Biochemist: A tryptophan sits on a strand at the binding site of our target, ribosome maturation factor RimM from a Vulcanimicrobiota bacterium.

The target sequence is: MNRKPERILLANLAGAFGVHGEIKCDPSNAGRTLFLAGAHFHLESANDAREVVLSAVREHKGRLLIRLEGVDSVEAAQALNGAVLTVERERIELGPEEYLDDDLVGLEIRDLDGRSFGKVERVEHWPSSDMLVVRGRMVPMVRAIVRAIDLGAGVVTVDPPRGLLDGDEA

The starting minibinder is: MEDKKSKVRLKDITLSELVEIFKEVFIHSSQFEDFYKFRELFTDLAKLFNVNLTPEEEERVVEELFKEAEEERKKKKKKKKQ

Co-folded model of the target and the binder:
Amino acid sequence: MNRKPERILLANLAGAFGVHGEIKCDPSNAGRTLFLAGAHFHLESANDAREVVLSAVREHKGRLLIRLEGVDSVEAAQALNGAVLTVERERIELGPEEYLDDDLVGLEIRDLDGRSFGKVERVEHWPSSDMLVVRGRMVPMVRAIVRAIDLGAGVVTVDPPRGLLDGDEA
Amino acid sequence: MEDKKSKVRLKDITLSELVEIFKEVFIHSSQFEDFYKFRELFTDLAKLFNVNLTPEEEERVVEELFKEAEEERKKKKKKKKQ
Repeated sequence: MNRKPERILLANLAGAFGVHGEIKCDPSNAGRTLFLAGAHFHLESANDAREVVLSAVREHKGRLLIRLEGVDSVEAAQALNGAVLTVERERIELGPEEYLDDDLVGLEIRDLDGRSFGKVERVEHWPSSDMLVVRGRMVPMVRAIVRAIDLGAGVVTVDPPRGLLDGDEA
Repeated sequence: MEDKKSKVRLKDITLSELVEIFKEVFIHSSQFEDFYKFRELFTDLAKLFNVNLTPEEEERVVEELFKEAEEERKKKKKKKKQ
């Protein structure tokens, strides 16, 4: 059964910055907009799982530095090295034509004639384009090729140029 | 520092951008093995964007693109062996 995950990864925490409890934070692109003071997140690490409250956030040289309520020392912040922040799926805001990687995995790829090419195995993020991977073949996430995505029906409809999906499985 | 990617967007792009995407696919995979498959790809992409080329023009453009991609693919193979 291909269930959508209930919790979505927002960020990886990379330990202390400074001496007053700021924490280096590496957000996902799906989660960045949620980093506002007062936000509630779920924190998980090897030895800890709890709700936390973001008390402050700032950018520093392209990275987020955050404060969490109750984390007020370098030692407490460093103890969070390797922890992750997650939220419930319902809090993720997707723009037009945006999809979570995990929601695309398992969808069936079909051409305009209804021929199936198998299921999306994973999403890859290449410098030139995001790619759906099916049977080892790369399908660029561009409208000229991907004509429709129906999450409810579990289908991605494509109009592939010759050679993209025809032939033996890779 | 860039954010970790966990979402994708379905994009509109130009023909030249899409050709660059498929050159990258050719360089990094065995999905397109030779000139005839690369030529077929370009012909189909040109149709999608309503670009009308004479057969001579198409052949010249495809040959240049394929040589560029093949040269880059050979550089990647050489780098891996080192």

How does the binder meet that tryptophan?

Structural biologist: Its first helix lies against target Trp126, its short strand pairs with the target around Tyr99, and its second helix covers target Pro161. Every structure and outcome here is computed, with effects judged from a predicted interface rather than measured.

Biochemist: What happens with glutamate in place of the binder's Lys7, phenylalanine in place of Leu10 and leucine in place of Lys11?

Structural biologist: That mutant scores far below the starting design. Originally, Lys7 forms a salt bridge with target Glu98, while Leu10 and Lys11 make backbone hydrogen bonds to the target. The mutant has no reliable pose, so charge repulsion at position 7 is only a guess.

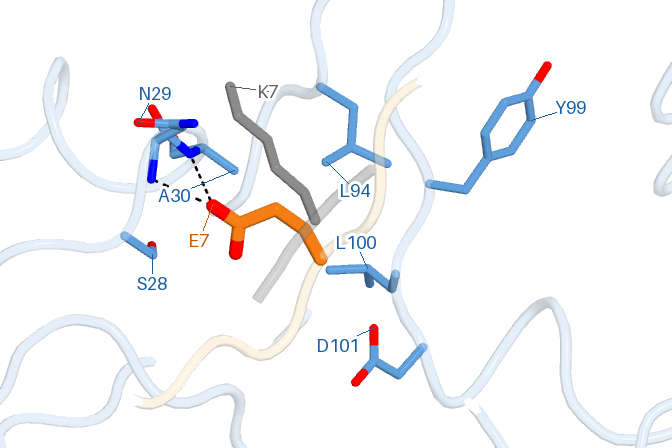
Glutamate in place of Lys7 near target Asn29, Ala30 and Leu100, with the old side chain gray, the new one orange and target residues blue. Here and below, any dashes link polar atoms that lie close in one sampled model; the discussion ignores those that don't recur across predictions.

Biochemist: And threonine in place of Lys4, with lysine in place of Ser6?

Structural biologist: The pair is predicted to be tolerated, scoring about level, and we keep the starting design. Position 6 gives up a side-chain hydrogen bond to target Asn29, and both new residues touch target Ser28. Their backbone hydrogen bonds persist, which may explain the indifference.

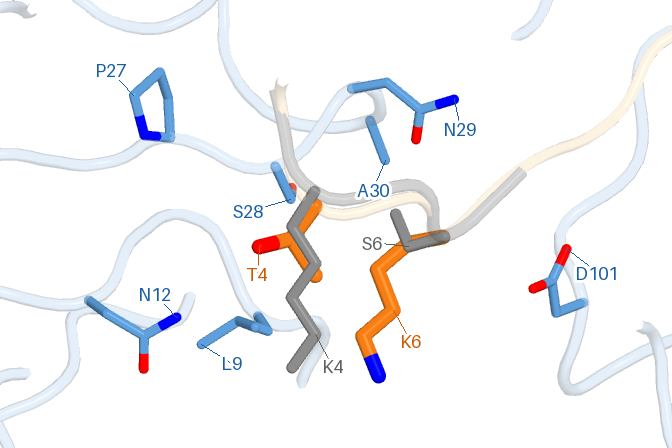
Lysine in place of Ser6 and threonine in place of Lys4, near target Pro27, Ser28 and Asn29.

Biochemist: What about methionine in place of Leu10, alanine in place of Phe32 and lysine in place of Leu45?

Structural biologist: Predicted affinity decreases sharply. The original side chains all make nonpolar contacts: Leu10 with target Met141 and Val146, Phe32 with target Leu164, and Leu45 with target Pro161. Disturbing that packing could be costly, but the mutant's placement is too uncertain to tell.

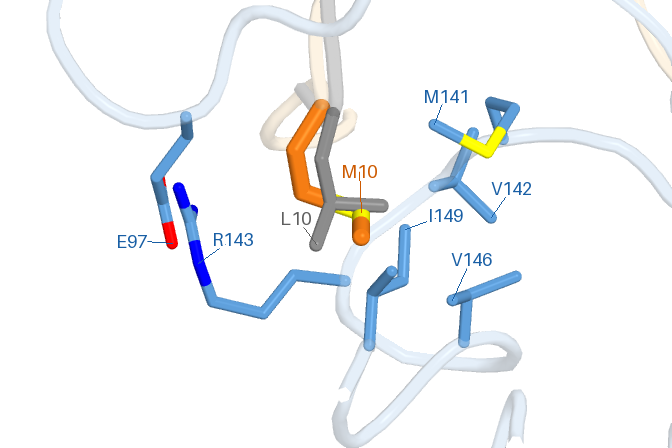
Methionine in place of Leu10, near target Met141, Val142 and Val146.

Biochemist: Suppose we put alanine in place of Val8 and isoleucine in place of Lys11?

Structural biologist: This comes out ahead in the prediction and becomes the best design so far. Ala8 loses side-chain contact with target Tyr99 but keeps the backbone bond to it. Ile11 retains its backbone bonds to target Met141 and Arg143 and adds hydrophobic contact with target Val142. That contact plausibly helps, though neither substitution is seen alone.

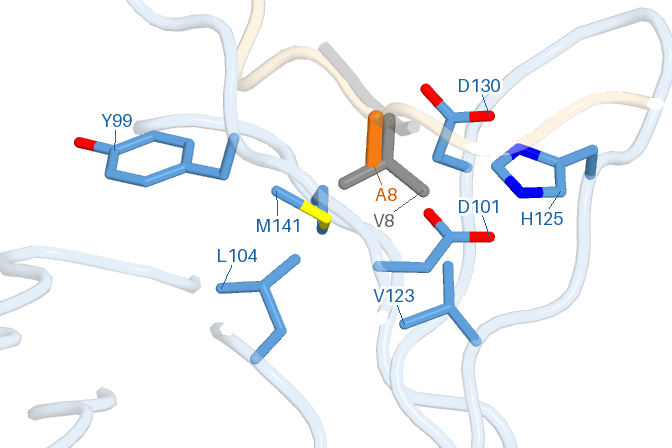
Alanine in place of Val8, near target Tyr99, Asp130 and Met141.

Biochemist: On that background, what about glycine in place of Ser6, proline in place of Ile13 and glycine in place of Asp44?

Structural biologist: Predicted affinity increases, so these join Ala8 and Ile11 in the best design so far. Gly6 trades hydrogen bonds to target Asn29 for further backbone bonding to target Asp101. Pro13 rests on target Val142, as isoleucine does, and Gly44 gives up a salt bridge to target Arg162. Binder Val25 also gains target Met131 and Pro140, so the binder may be settling differently as a whole.

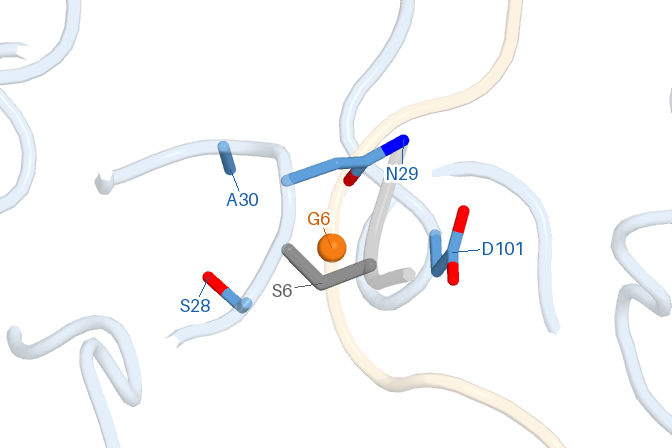
Glycine in place of Ser6, near target Asn29 and Asp101.

Biochemist: How does it take glutamate in place of Lys5 and tyrosine in place of Lys37?

Structural biologist: They are predicted to be very damaging. Glu5 still touches target Leu9 but brings a negative charge close to target Asp102. Tyr37 lies against target Gly163, without the lysine's salt bridge to target Asp168. Both changes remove positive charge near acidic groups, a likely cost.

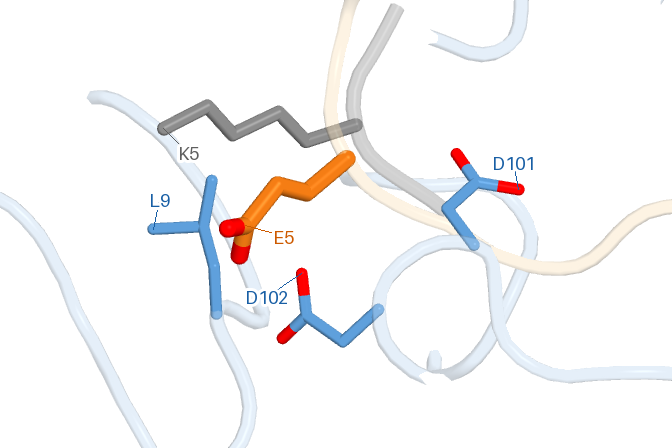
Glutamate in place of Lys5, near target Leu9, Asp101 and Asp102.

Biochemist: And valine in place of Leu10, lysine in place of Glu24 and arginine in place of Lys37?

Structural biologist: The mutant falls far behind in the prediction. Valine is shorter than leucine and no longer reaches target Val146. Arg37 keeps the charge but loses the bridge to target Asp168, while position 24 only grazes the target either way. Reach and geometry may matter as much as chemical class.

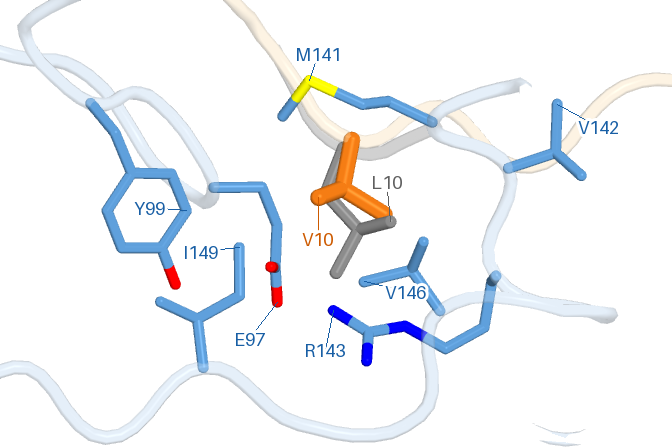
Valine in place of Leu10, near target Met141, Val142 and Val146.

Biochemist: What if lysine in place of Glu24 comes with alanine in place of Lys7?

Structural biologist: That is predicted to weaken binding greatly. Ala7 keeps its backbone bond to target Asn29 but loses contact with target Leu94 and the salt bridge to target Glu98. Lys24 now rests on target Trp126. The missing Lys7 side chain is a reasonable suspect, though Lys24 may share the blame.

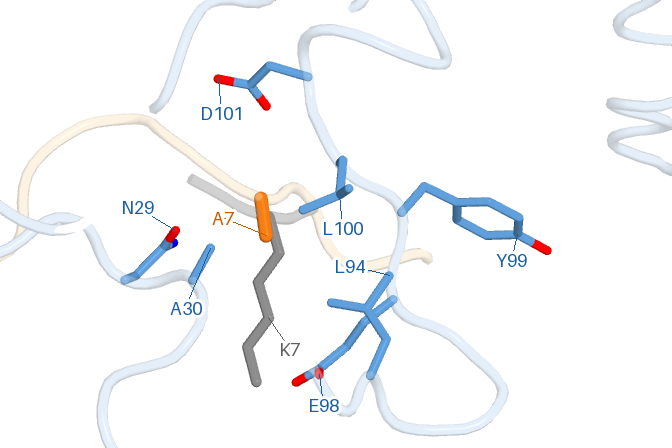
Alanine in place of Lys7, near target Asn29, Leu94 and Glu98.

Biochemist: Take glutamate in place of Lys7, aspartate in place of Glu20 and glutamine in place of Leu41.

Structural biologist: It scores far below the best design so far. Of the lysine's target partners, Glu7 keeps only Ala30, and its charge ill suits Glu98. Gln41 swaps packing on target Pro161 and Leu164 for a hydrogen bond to the backbone of target Arg162. Position 20 remains peripheral, so the other substitutions seem likelier causes.

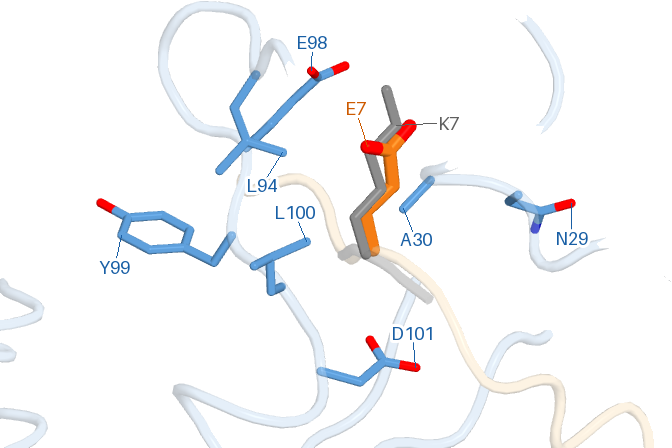
Glutamate in place of Lys7, near target Ala30, Leu94 and Glu98.

Biochemist: In the second helix, what about histidine in place of Lys37, asparagine in place of Leu41 and tyrosine in place of Gly44?

Structural biologist: Predicted affinity decreases. Asn41 and Tyr44 hydrogen-bond to the target backbone at Arg162 and Asp159, respectively. However, position 41 loses target Leu164, and His37 lacks the bridge to target Asp168. The new polar contacts apparently fail to repay those losses.

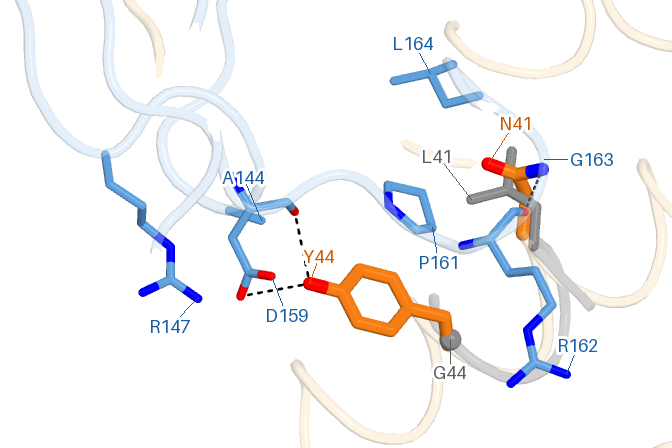
Asparagine in place of Leu41 and tyrosine in place of Gly44, near target Asp159, Pro161 and Arg162, with the old binder laid onto the new pose.

Biochemist: And histidine in place of Leu18, with glutamine in place of Phe32?

Structural biologist: These are predicted to be highly damaging. Leu18 lies against target Val142, whereas histidine finds no lasting contact. Gln32 hydrogen-bonds to the backbone of target Gly163, which phenylalanine only brushes. Both substitutions make hydrophobic positions polar, so they might also unsettle the binder's fold.

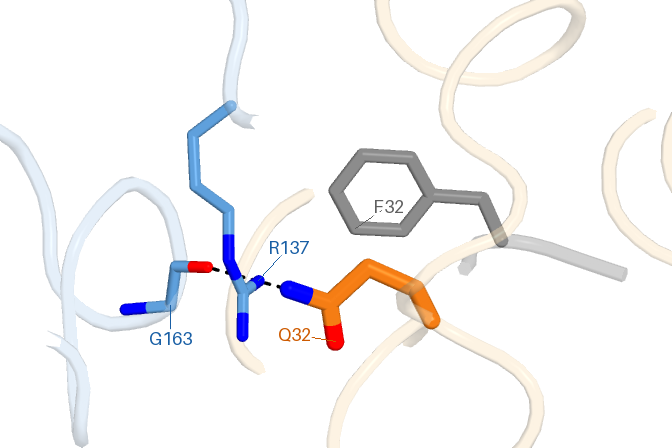
Glutamine in place of Phe32, near target Arg137 and Gly163.

Biochemist: How about arginine in place of Lys4, serine in place of Asp12 and alanine in place of Gly44?

Structural biologist: The mutant comes out far behind in the prediction. Arg4 keeps a backbone bond to target His125 but stops packing against it. Ser12 largely loses target Arg143, a natural partner for aspartate, while Ala44 gains contact with target Pro161. Such modest changes don't readily explain so large a drop.

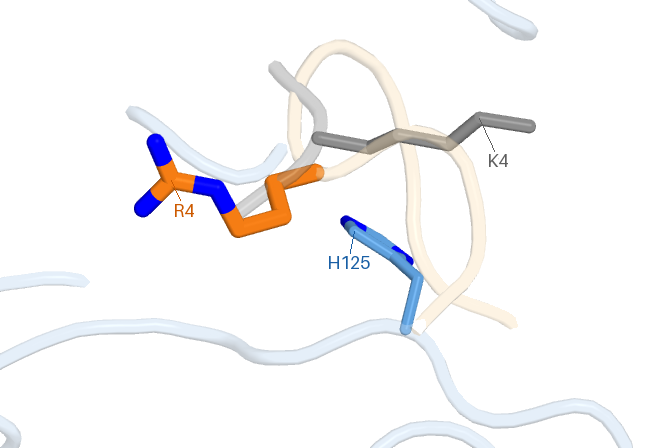
Arginine in place of Lys4, beside target His125.

Biochemist: What of arginine in place of Glu40 and methionine in place of Leu45?

Structural biologist: Predicted affinity is essentially unchanged, and we don't carry them forward. Glu40 bridges to target Arg162 while sitting near target Asp166. Arginine reverses this, bridging to Asp166 near the like charge of Arg162, so the effects may cancel. Met45 makes only glancing contact with target Pro161, where leucine packs.

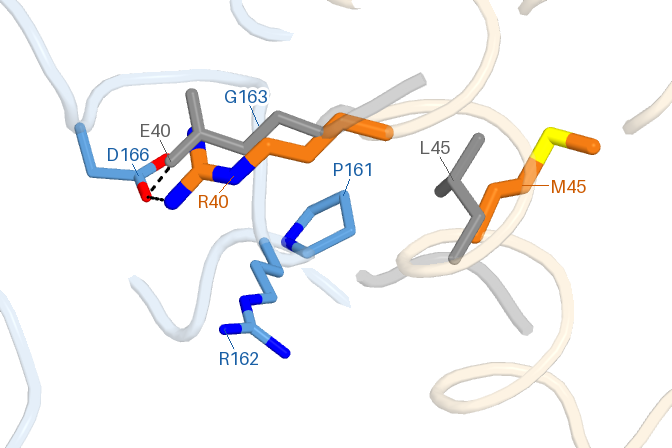
Arginine in place of Glu40 and methionine in place of Leu45, near target Pro161, Arg162 and Asp166.

Biochemist: And arginine in place of Met1, with phenylalanine in place of Leu41?

Structural biologist: This scores below the best design so far. Arg1 merely skims target Trp126, on which methionine rests. Phe41 keeps target Pro161 and Leu164 but loses Gly163, and binder Leu45 comes off Pro161. The ring may fit this surface less well than leucine.

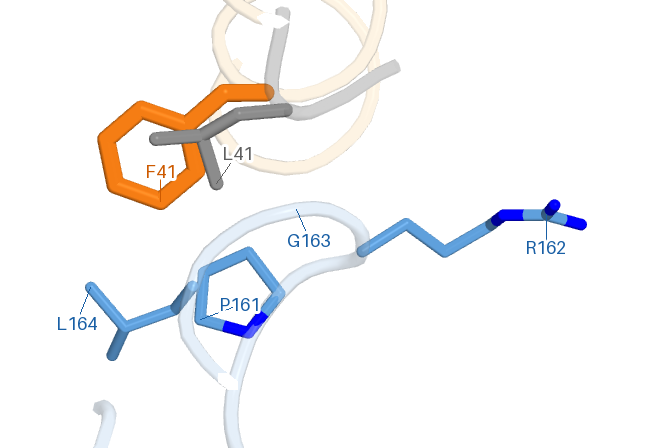
Phenylalanine in place of Leu41, near target Pro161, Gly163 and Leu164.

Biochemist: What happens with phenylalanine in place of Lys7 and threonine in place of Ile11?

Structural biologist: Together they are predicted to weaken binding severely. Phe7 touches the same target residues as lysine but cannot form the salt bridge to Glu98. Thr11 keeps its backbone bonds and loses target Val142. Every mutant lacking Lys7 so far fares badly, suggesting its charge matters, although each carries other substitutions.

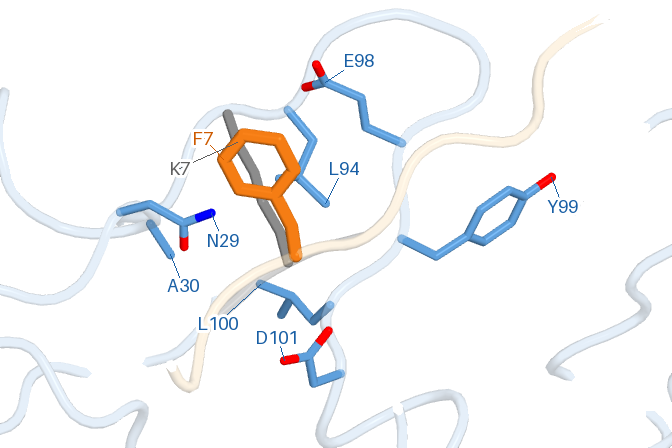
Phenylalanine in place of Lys7, near target Asn29, Leu94 and Glu98.

Biochemist: Consider lysine in place of Asp3, leucine in place of Ala8 and asparagine in place of Leu45.

Structural biologist: That combination scores far below the best design so far. Lys3 relieves a like-charge pairing with target Glu124 but finds no stable partner. Leu8 adds contact with target Tyr99, Leu104 and Val123, and Asn45 hydrogen-bonds to the backbone of target Arg162. Binder Glu40, meanwhile, loses its packing on Arg162. Bulk at position 8 or polarity at 45 could be responsible, but the contacts don't settle it.

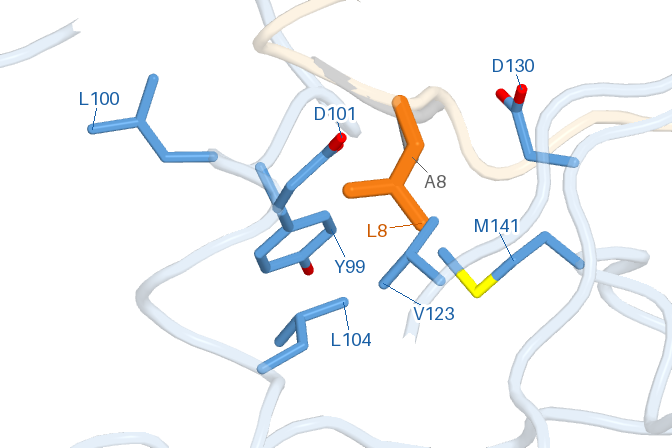
Leucine in place of Ala8, near target Tyr99, Leu104 and Val123.

Biochemist: And serine in place of Asp3, with arginine in place of Lys37?

Structural biologist: It comes out behind in the prediction. Ser3 removes the negative charge near target Glu124 and makes no persistent contact. Arg37 loses the bridge to target Asp168 and sits near target Arg137, where repulsion probably works against it.

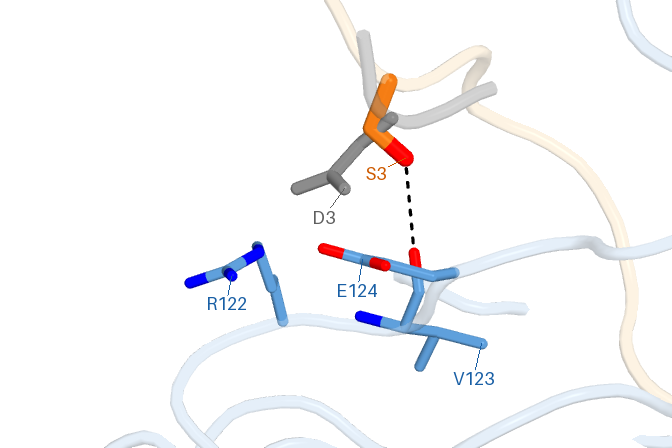
Serine in place of Asp3, near target Arg122, Val123 and Glu124.

Biochemist: Which design is best overall?

Structural biologist: The one carrying Gly6, Ala8, Ile11, Pro13 and Gly44. It scores far above the starting design, with a confidently predicted interface.

Its sequence is: MEDKKGKARLIDPTLSELVEIFKEVFIHSSQFEDFYKFRELFTGLAKLFNVNLTPEEEERVVEELFKEAEEERKKKKKKKKQ

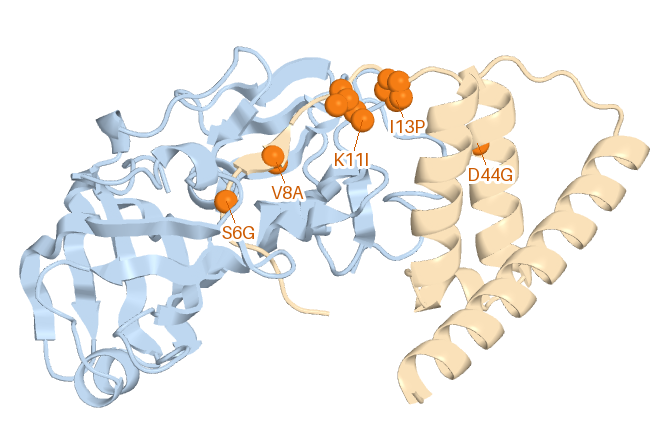
The final complex, with the target pale blue, the binder pale orange and side chains that differ from the start as orange spheres.

Biochemist: So what does this target want from a binder?

Structural biologist: The substitutions come in groups, so individual preferences are inferences. The predictions favor backbone pairing from binder positions 6 to 11 with target Asp101, Tyr99, Glu97, Met141 and Arg143. Along that stretch, they favor small residues at 6 and 8, lysine at 7 facing target Glu98, and leucine at 10 reaching target Val146.

They also favor nonpolar side chains at binder positions 11, 13 and 18 around target Val142, and at 21, 22 and 25 over target Pro140. On the binder's second helix, Leu41 covers target Pro161 and Leu164, and Lys37 pairs with target Asp168, while position 40 seems to accept either charge.

They disfavor acidic residues at binder positions 5 and 7, replacing Lys7, Leu10 or Lys37 even with similar side chains, and trading hydrophobic packing for polar groups, even when those form new hydrogen bonds.